Scientist: What surface of the target does this binder cover?

Colleague: The target is a SAM-dependent methyltransferase from Betaproteobacteria, or perhaps one domain of it. The antibody Fv lies over several loops, the end of a helix and some strand residues. Much of that surface is exposed backbone and small or greasy side chains, with arginines near the edge. Both the structures and the outcomes here are computed, not measured: a variant counts as better or worse by how a structure prediction model rates its interface.

Scientist: Here are the sequences, numbered sequentially along each chain, with H: and L: marking the binder's heavy and light chains.
Target: MSKQTEPAVSLSTDQSVFLKSWLKRPMRTGAVAPSSNALARLITRDILPNAGPVIELGPGTGAFTRCILAKGVPECDLTLVENCPEFTALLRQRFPAARLLDMDVTRMRRRRDPWQSMQAQAVISGLPLLTMGMRAQWNVVGACMQSLQAGAALYQFTYMTRCPIAPEILTRMNLRAERIGSSLLNLPPASVYRIALNT
Starting binder, our first reference: VH: EVQLVESGGNLVQPGGSLRLSCEVSGFNIRAFYMSWVRQAPGQGLEWLSIIKNLNNPNYAESVKDRFTISRPDSKNTLYLQMNSLRAEDTGTYFCARPPGARRNHQGVWGQGTTVTVSS VL: DIQMTQSPSSLSASVGDRVTITCQASQDIRRRLNWYQQKPGKAPKLLIYGATTLETGVSSKFSGSGSGTHFTLTISSLQPEDIATYYCQQRFDFPYSFGGGTKVEIK

Predicted starting complex, target first:
Amino acid sequence: MSKQTEPAVSLSTDQSVFLKSWLKRPMRTGAVAPSSNALARLITRDILPNAGPVIELGPGTGAFTRCILAKGVPECDLTLVENCPEFTALLRQRFPAARLLDMDVTRMRRRRDPWQSMQAQAVISGLPLLTMGMRAQWNVVGACMQSLQAGAALYQFTYMTRCPIAPEILTRMNLRAERIGSSLLNLPPASVYRIALNT
Amino acid sequence: EVQLVESGGNLVQPGGSLRLSCEVSGFNIRAFYMSWVRQAPGQGLEWLSIIKNLNNPNYAESVKDRFTISRPDSKNTLYLQMNSLRAEDTGTYFCARPPGARRNHQGVWGQGTTVTVSS
Amino acid sequence: DIQMTQSPSSLSASVGDRVTITCQASQDIRRRLNWYQQKPGKAPKLLIYGATTLETGVSSKFSGSGSGTHFTLTISSLQPEDIATYYCQQRFDFPYSFGGGTKVEIK
């Protein structure tokens, strides 16, 4: 059964629109990937209680956030970056000791940003990176790398079968992306990528 | 064996320039933050600069706009370019690798190189 | 800038004494504090990081405590090889300032 139009040949266009709409809906409705105890354990697997602060990008309702805290990270060492008003209100209620940054993640690399001294052990990202252009990804990935301890990593989940970060960004920043696992219990299945300096 | 070896310290007149080098062995310099710290004769330690992931630098205000930290991709060497030197820049300059939190990475310092700024 | 105040600036103690050095930060730095030992004519050596964690290969006679704004380095039994100047350093925000140092001598 063939695709109705030449969109099958131009899969990136039609597929991209469908995926962007689907990803946007979970973000707008406050749904973090359903998950997701398996996904939450996978994306937080490397977190240690005494290894420094943790940053979470796009926590939504806090599903991964609870798993980060269960790993023994003090709530006051947790930074949450979210700009959706419904989510920020909920996160302040649920995690009052965490540092909530009500801001656009693409602005984290600003010059006056105190971000650079944090030295986080990990950045846990629930952001829909596939819907971001290369400039936005560059700014987000750059800010993450600036906030991380040397040798620490960004952990990005995705419903796609490959790393959502553009290969050009990985090459120019000398980063390596490694799939550390997948959760087949998710619908759709989700994978986690670990992004770190290529050494 | 992990080693950091500084060189390039010299006697220089006020307003002059020097380039310090820190040759690194036993690890990949790009896998770590790297710092410069100085110590004036008989004085305490003063943090000067750090180069972070993606070669992003930070500087102490006292040396901002005069000093430049760098580590070229093809070399396992850290540099400090020092311009517009002043008498108060006199001291011993150390390069350092701070510890990493995720692994028990030992903090490592070089032996230092001496800079004297005198007319 | 975060100011780090060390005290005392110098001390003399007898062999076997328990020695305590303090470091005060001008603001909350959590546990983002390191302790260093510098012997005369030598580069500094890391003793403790994260306020309390002993660096690999460092004697357990050294211990660190504290969080927030007040921190302590303790030498449980002072020996001749411990003659040095000791520095704290905060790593909470740039510039990563050092304390003024504590020179430790034996009577």
Trial 1 combines H:A31→L in CDR-H1 with H:N53→L in CDR-H2. Do they improve predicted complementarity at the interface?

Colleague: No, predicted binding worsens, so the starting design stays the reference. H:A31 rests on target T199, and L31 adds contact with target L197. H:N53 hydrogen-bonds through its side chain to the backbone of target M145 and L148, and touches M145 and L197. L53 keeps only the L197 contact. Losing those polar links may outweigh the added greasy surface, but the pair can't be separated here.

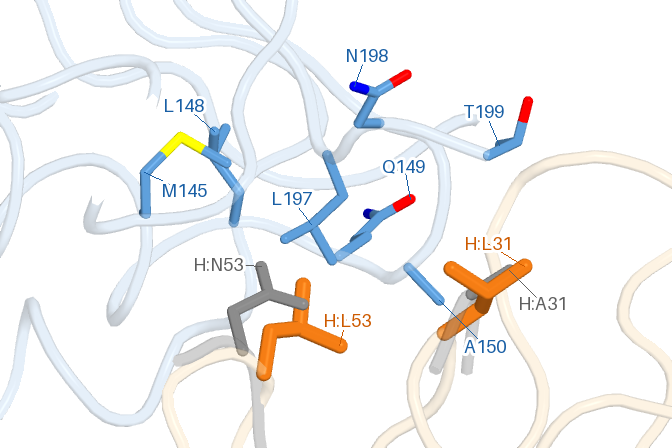
H:N53→L and H:A31→L near target M145, L148, L197 and T199, with the old side chains in gray, the new ones in orange and the target's residues in blue. Throughout, dashed lines are the polar contacts of just the one model drawn; only those that persist from model to model count as bonds in the text.

Scientist: Trial 2 is H:N58→D, also in CDR-H2. Is predicted binding lost?

Colleague: Yes, it declines, and the reference stands. The local contacts don't explain why: N58 only grazes target Q116, and so does D58. The visible losses are on the light chain, where L:R32 gives up a hydrogen bond to the backbone of target M118 and L:Y96 gives up one to target Q119.

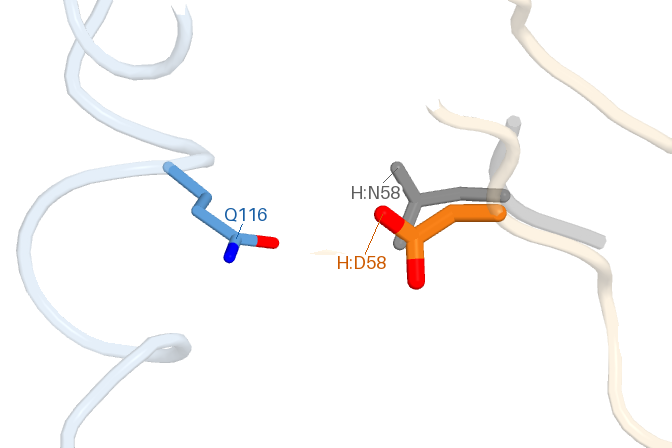
H:N58→D beside target Q116.

Scientist: Trial 3 returns to CDR-H2 with H:N53→S alone. Is that variant worse at binding the target than the reference, by prediction?

Colleague: Yes, far worse, so it is dropped. N53's side chain bonds to the backbone of M145 and L148, whereas the model can't settle where S53 sits. Serine is polar too, but shorter, and probably can't replace asparagine's reach.

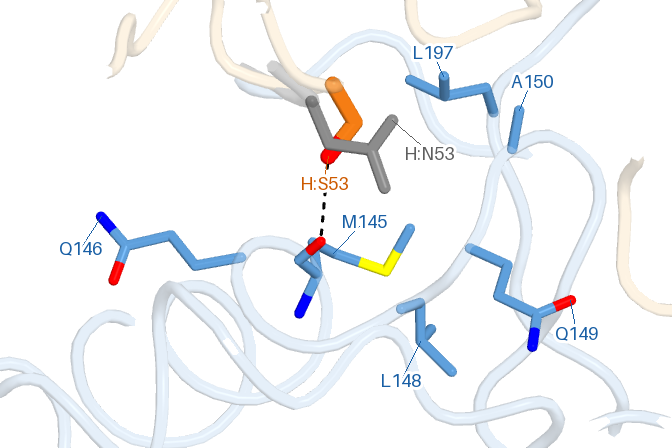
H:N53→S near target M145, L148, A150 and L197.

Scientist: Trial 4 moves to CDR-H3, with H:R102→P. Would swapping the reference for this variant improve our predicted hit?

Colleague: No, it's a predicted setback, and the reference doesn't change. R102's side chain hydrogen-bonds to the backbone of target D46. P102 instead rests on target L48 and A51. Proline has no polar side chain to restore that bond, which is a likely reason for the decline. Nearby, H:A101 loses its packing against A51, H:R103 ends up close to target R194, a like charge, and L:R30 loses a hydrogen bond to the backbone of target C76.

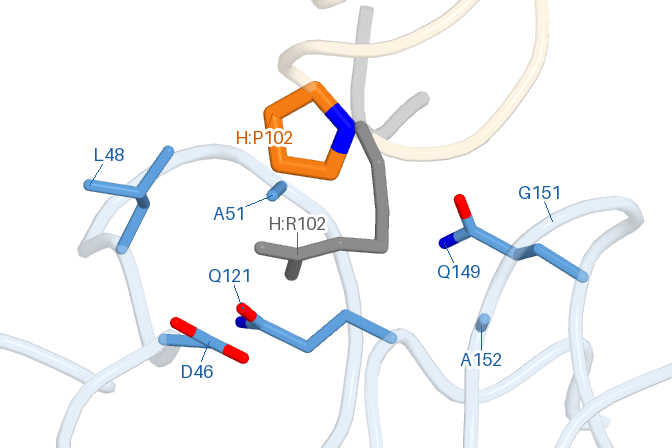
H:R102→P near target D46, L48, A51 and Q149.

Scientist: Trial 5 pairs H:N53→S with H:R102→K. Keep or toss, on predicted binding?

Colleague: Toss; predicted binding is far worse. Neither new side chain has a position the model trusts, so the bonds from N53 to M145 and L148 and from R102 to D46 are all gone. S53 alone already gave a large drop, so this trial says little about lysine at 102.

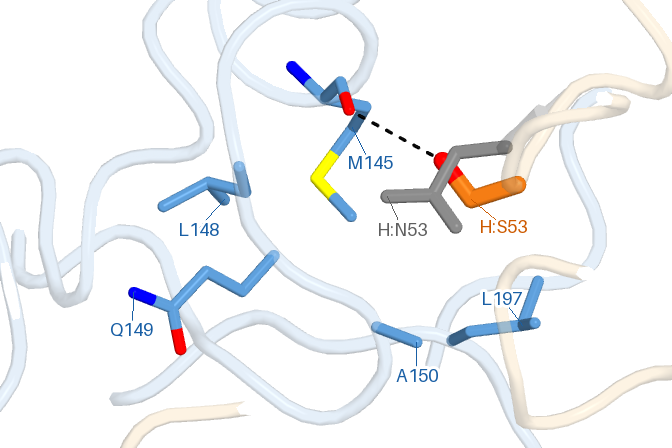
H:N53→S, from the paired variant, near target M145, L148, A150 and L197.

Scientist: So the starting design is still the reference. Trial 6 is H:Y33→W in CDR-H1. Does it improve predicted complementarity?

Colleague: Yes, predicted binding improves, and W33 is carried into the new reference. Y33 lies against target Q119 and A150 and hydrogen-bonds to the backbone of L148. W33 keeps that bond and the Q119 contact, and now lies on L148 itself, while neighboring H:F32 takes up A150. Tryptophan's larger aromatic surface plausibly suits this spot, even though L:Y96 loses its bond to Q119.

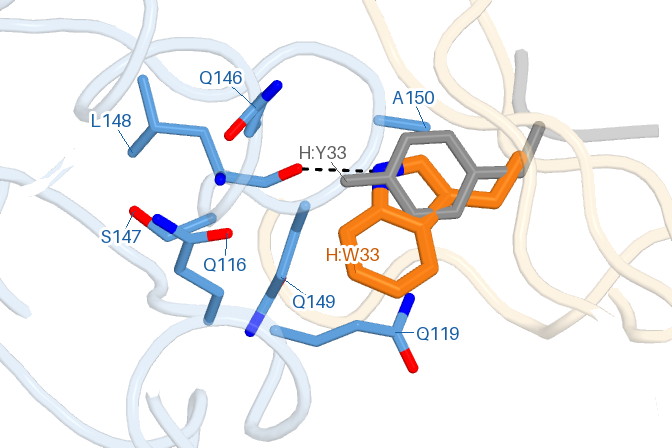
H:Y33→W near target Q119, L148 and A150.

Scientist: Trial 7, on the W33 reference, joins H:F32→L in CDR-H1 with H:P57→I in CDR-H2. Is predicted binding lost?

Colleague: Yes, with a large decline, so W33 alone remains the reference. F32 rests on A150, but L32 has no reliable placement. P57 has no steady contact with the target, and I57 isn't placed reliably either. Losing the aromatic ring at 32 may hurt, but this pair can't show which mutation matters more.

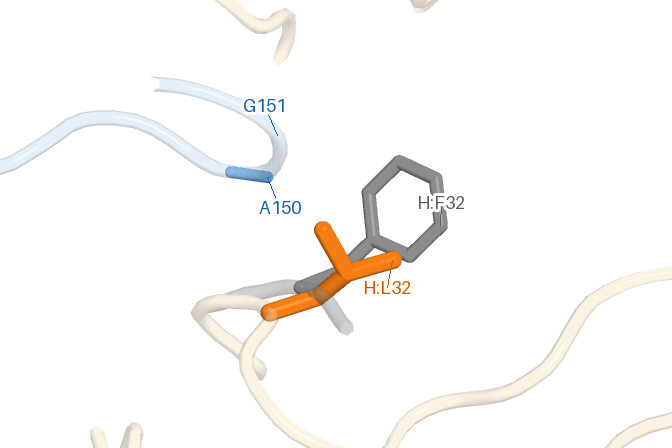
H:F32→L near target A150 and G151, with the variant laid onto the earlier design's pose.

Scientist: Trial 8 combines H:A31→E in CDR-H1 with L:R30→Y in CDR-L1. Is this variant worse at binding than the reference, by prediction?

Colleague: No, it is better, and both mutations are carried forward. A31 only grazes A150, G151 and T199, while E31 sits firmly against T199. R30 touches C76 and hydrogen-bonds to its backbone. Y30 gives up that bond but rests on both C76 and target R99. A neutral aromatic probably suits the spot beside R99 better than another positive charge, though the gain can't be divided between the mutations. Elsewhere, H:W33 reaches target S117, H:R102 gains a backbone bond to Q149 and H:R103 meets G151, while L:D93 loses its bond to S117.

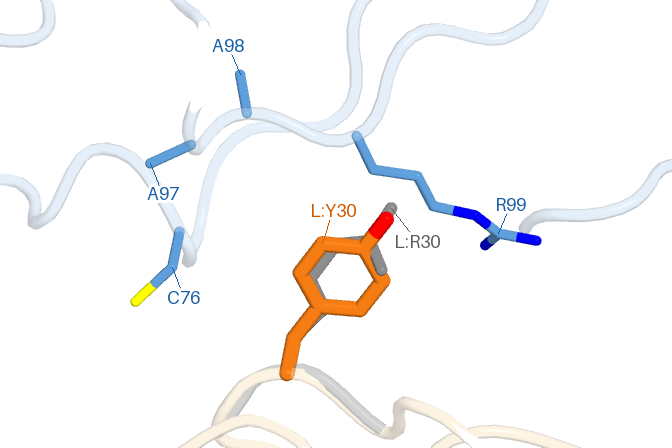
L:R30→Y near target C76 and R99, with the old binder laid onto the new pose.

Scientist: Trial 9 is L:F92→R in CDR-L3. Would swapping it into the reference improve our predicted hit?

Colleague: No, a predicted setback; F92 stays. F92 lies on R99, and its backbone hydrogen-bonds to S117. R92 keeps the backbone bond but puts a positive charge near R99's, and that repulsion is a likely cost. H:R102 also loses its contacts with D46, and H:W33 leaves S117. A new bond from the backbone of H:P99 to Q119 doesn't make up for it.

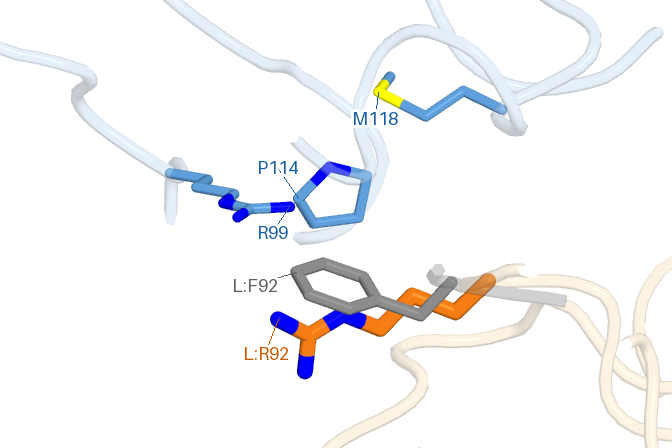
L:F92→R near target R99, P114 and M118.

Scientist: Trial 10 is H:R102→N in CDR-H3. Keep or toss, on predicted binding?

Colleague: Toss; predicted binding is far worse. In this reference, R102's side chain bonds to the backbone of D46 and target Q121, and it lies along D46, Q149 and target A152. Its own backbone also bonds to Q149. N102 only brushes Q149. Asparagine is polar but much shorter, so it probably can't span the same ground. H:R103 loses G151 as well.

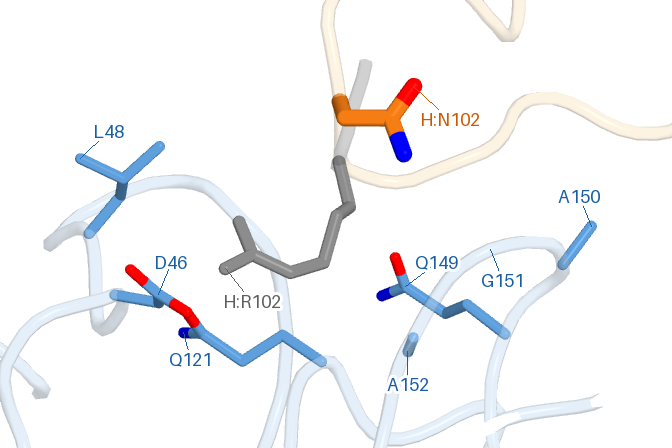
H:R102→N near target D46, Q121, Q149 and A152.

Scientist: Trial 11 is L:F94→L in CDR-L3. Does it improve predicted complementarity?

Colleague: No, predicted binding worsens by a large margin, and F94 stays. F94 rests on S117, which L94 hardly reaches. Leucine is greasy but lacks the aromatic ring, which may be what this contact needs. L:D93 regains a bond to S117, but H:R102 loses its bond to Q121's backbone and H:R103 loses G151.

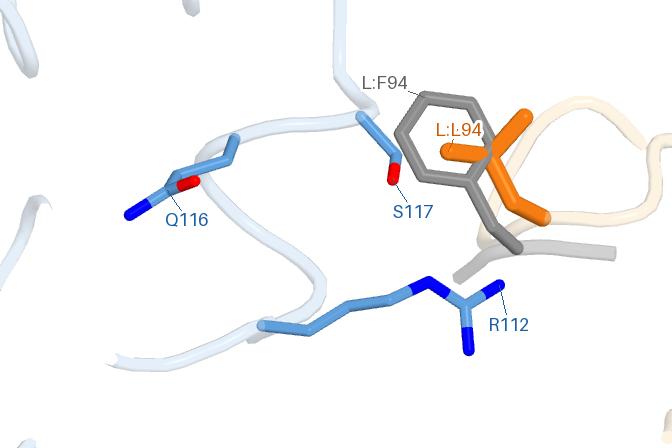
L:F94→L near target R112, Q116 and S117.

Scientist: Trial 12 pairs H:N58→A in CDR-H2 with L:Y30→K in CDR-L1. Is predicted binding lost?

Colleague: Yes, it declines, so the reference keeps N58 and Y30. Position 58 has no steady target contact before or after. K30 still touches C76 but no longer R99, and a positive charge probably sits less well near that arginine. H:R102 also loses its packing on D46 and its bond to Q121, while H:N53 gains contact with M145. The mutations came together, so blaming K30 is only a reasonable guess.

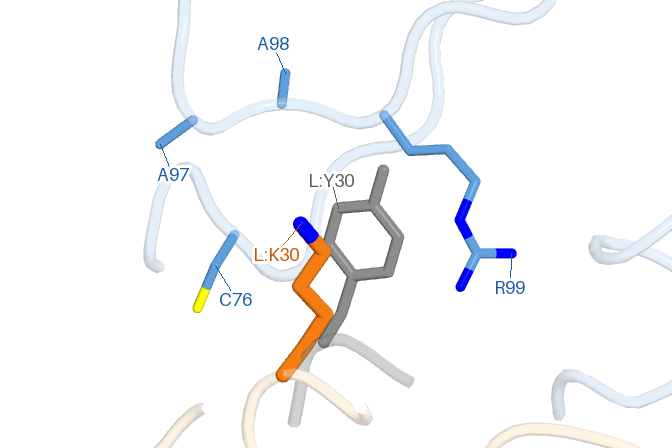
L:Y30→K near target C76 and R99.

Scientist: Trial 13 is H:P57→L in CDR-H2, on its own. Is that variant worse than the reference, by prediction?

Colleague: Yes, far worse, and P57 stays. The contacts don't explain it: P57 doesn't hold the target steadily, and L57 has no dependable position. Proline is unusually rigid, so losing it may disturb the loop, but that's an inference.

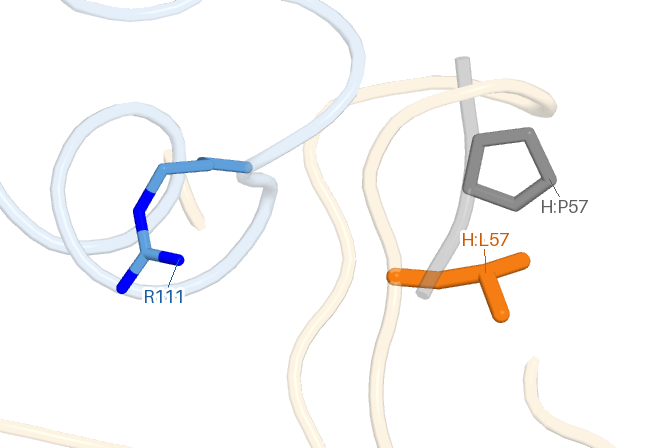
H:P57→L near target R111.

Scientist: Trial 14 is L:F94→Y. Would swapping it in improve our predicted hit?

Colleague: No, a large predicted setback; F94 stays again. Y94 still rests on S117, so the local contact doesn't account for the drop. The losses appear across the interface, where H:R102 gives up its packing on D46 and A152 and its backbone bond to Q149.

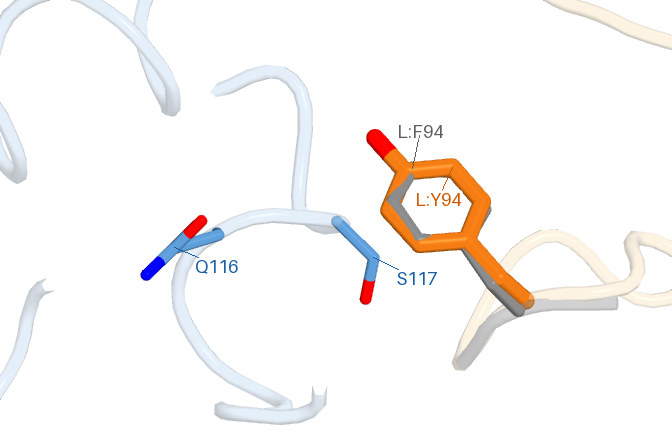
L:F94→Y near target Q116 and S117.

Scientist: Trial 15 is H:N53→L by itself, now on the reference with W33, E31 and Y30. Keep or toss, on predicted binding?

Colleague: Keep; predicted binding improves, and L53 joins the reference. N53 bonds to the backbone of M145 and L148. L53 gives up those bonds and lies on L148 and A150, where a greasy side chain plausibly fits. H:R102 loses its bond to Q121.

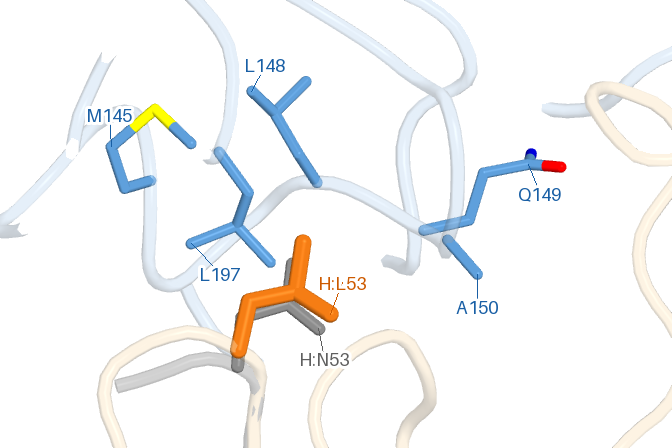
H:N53→L near target M145, L148, A150 and L197.

Scientist: But leucine at 53 was in the losing pair of trial 1. And which design ends up best?

Colleague: In trial 1 it came with L31 and on a different background, and its only contact was L197. Either difference could matter. The best design is the last reference, with H:A31→E, H:Y33→W, H:N53→L and L:R30→Y. It is predicted to bind far better than the start.
Final binder: VH: EVQLVESGGNLVQPGGSLRLSCEVSGFNIREFWMSWVRQAPGQGLEWLSIIKLLNNPNYAESVKDRFTISRPDSKNTLYLQMNSLRAEDTGTYFCARPPGARRNHQGVWGQGTTVTVSS VL: DIQMTQSPSSLSASVGDRVTITCQASQDIYRRLNWYQQKPGKAPKLLIYGATTLETGVSSKFSGSGSGTHFTLTISSLQPEDIATYYCQQRFDFPYSFGGGTKVEIK

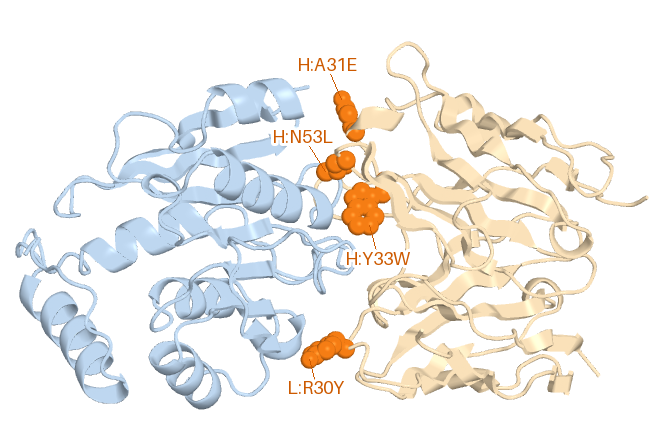
The whole final complex, with the target in pale blue, the binder in pale orange and the side chains that differ from the start as orange spheres.

Scientist: So what does this target want from a binder?

Colleague: Around L148 and A150, the predictions favor broad, greasy contact: tryptophan at H:33, and leucine at H:53 in the final background. Serine at H:53 fails both times. Phenylalanine at H:32 also looks worth keeping, though it was only tested alongside a change at P57.

The loops holding D46 and Q149 favor a long arginine at H:102 that can reach backbone. Proline and asparagine both fall short, and lysine remains unresolved.

On the light chain, S117 favors phenylalanine at L:94; neither leucine nor tyrosine substitutes for it. Near R99, the predictions favor neutral aromatics, F92 and Y30, and disfavor added positive charge. That is clearest at L:92, since both tests at L:30 came with a second mutation. The gain from E31 beside T199 is shared with Y30 in the same way.

Finally, leave H:P57 alone, and be wary of changing H:N58. Neither does much at the interface, yet every variant that altered them is predicted to be worse, though only P57→L and N58→D were tested alone.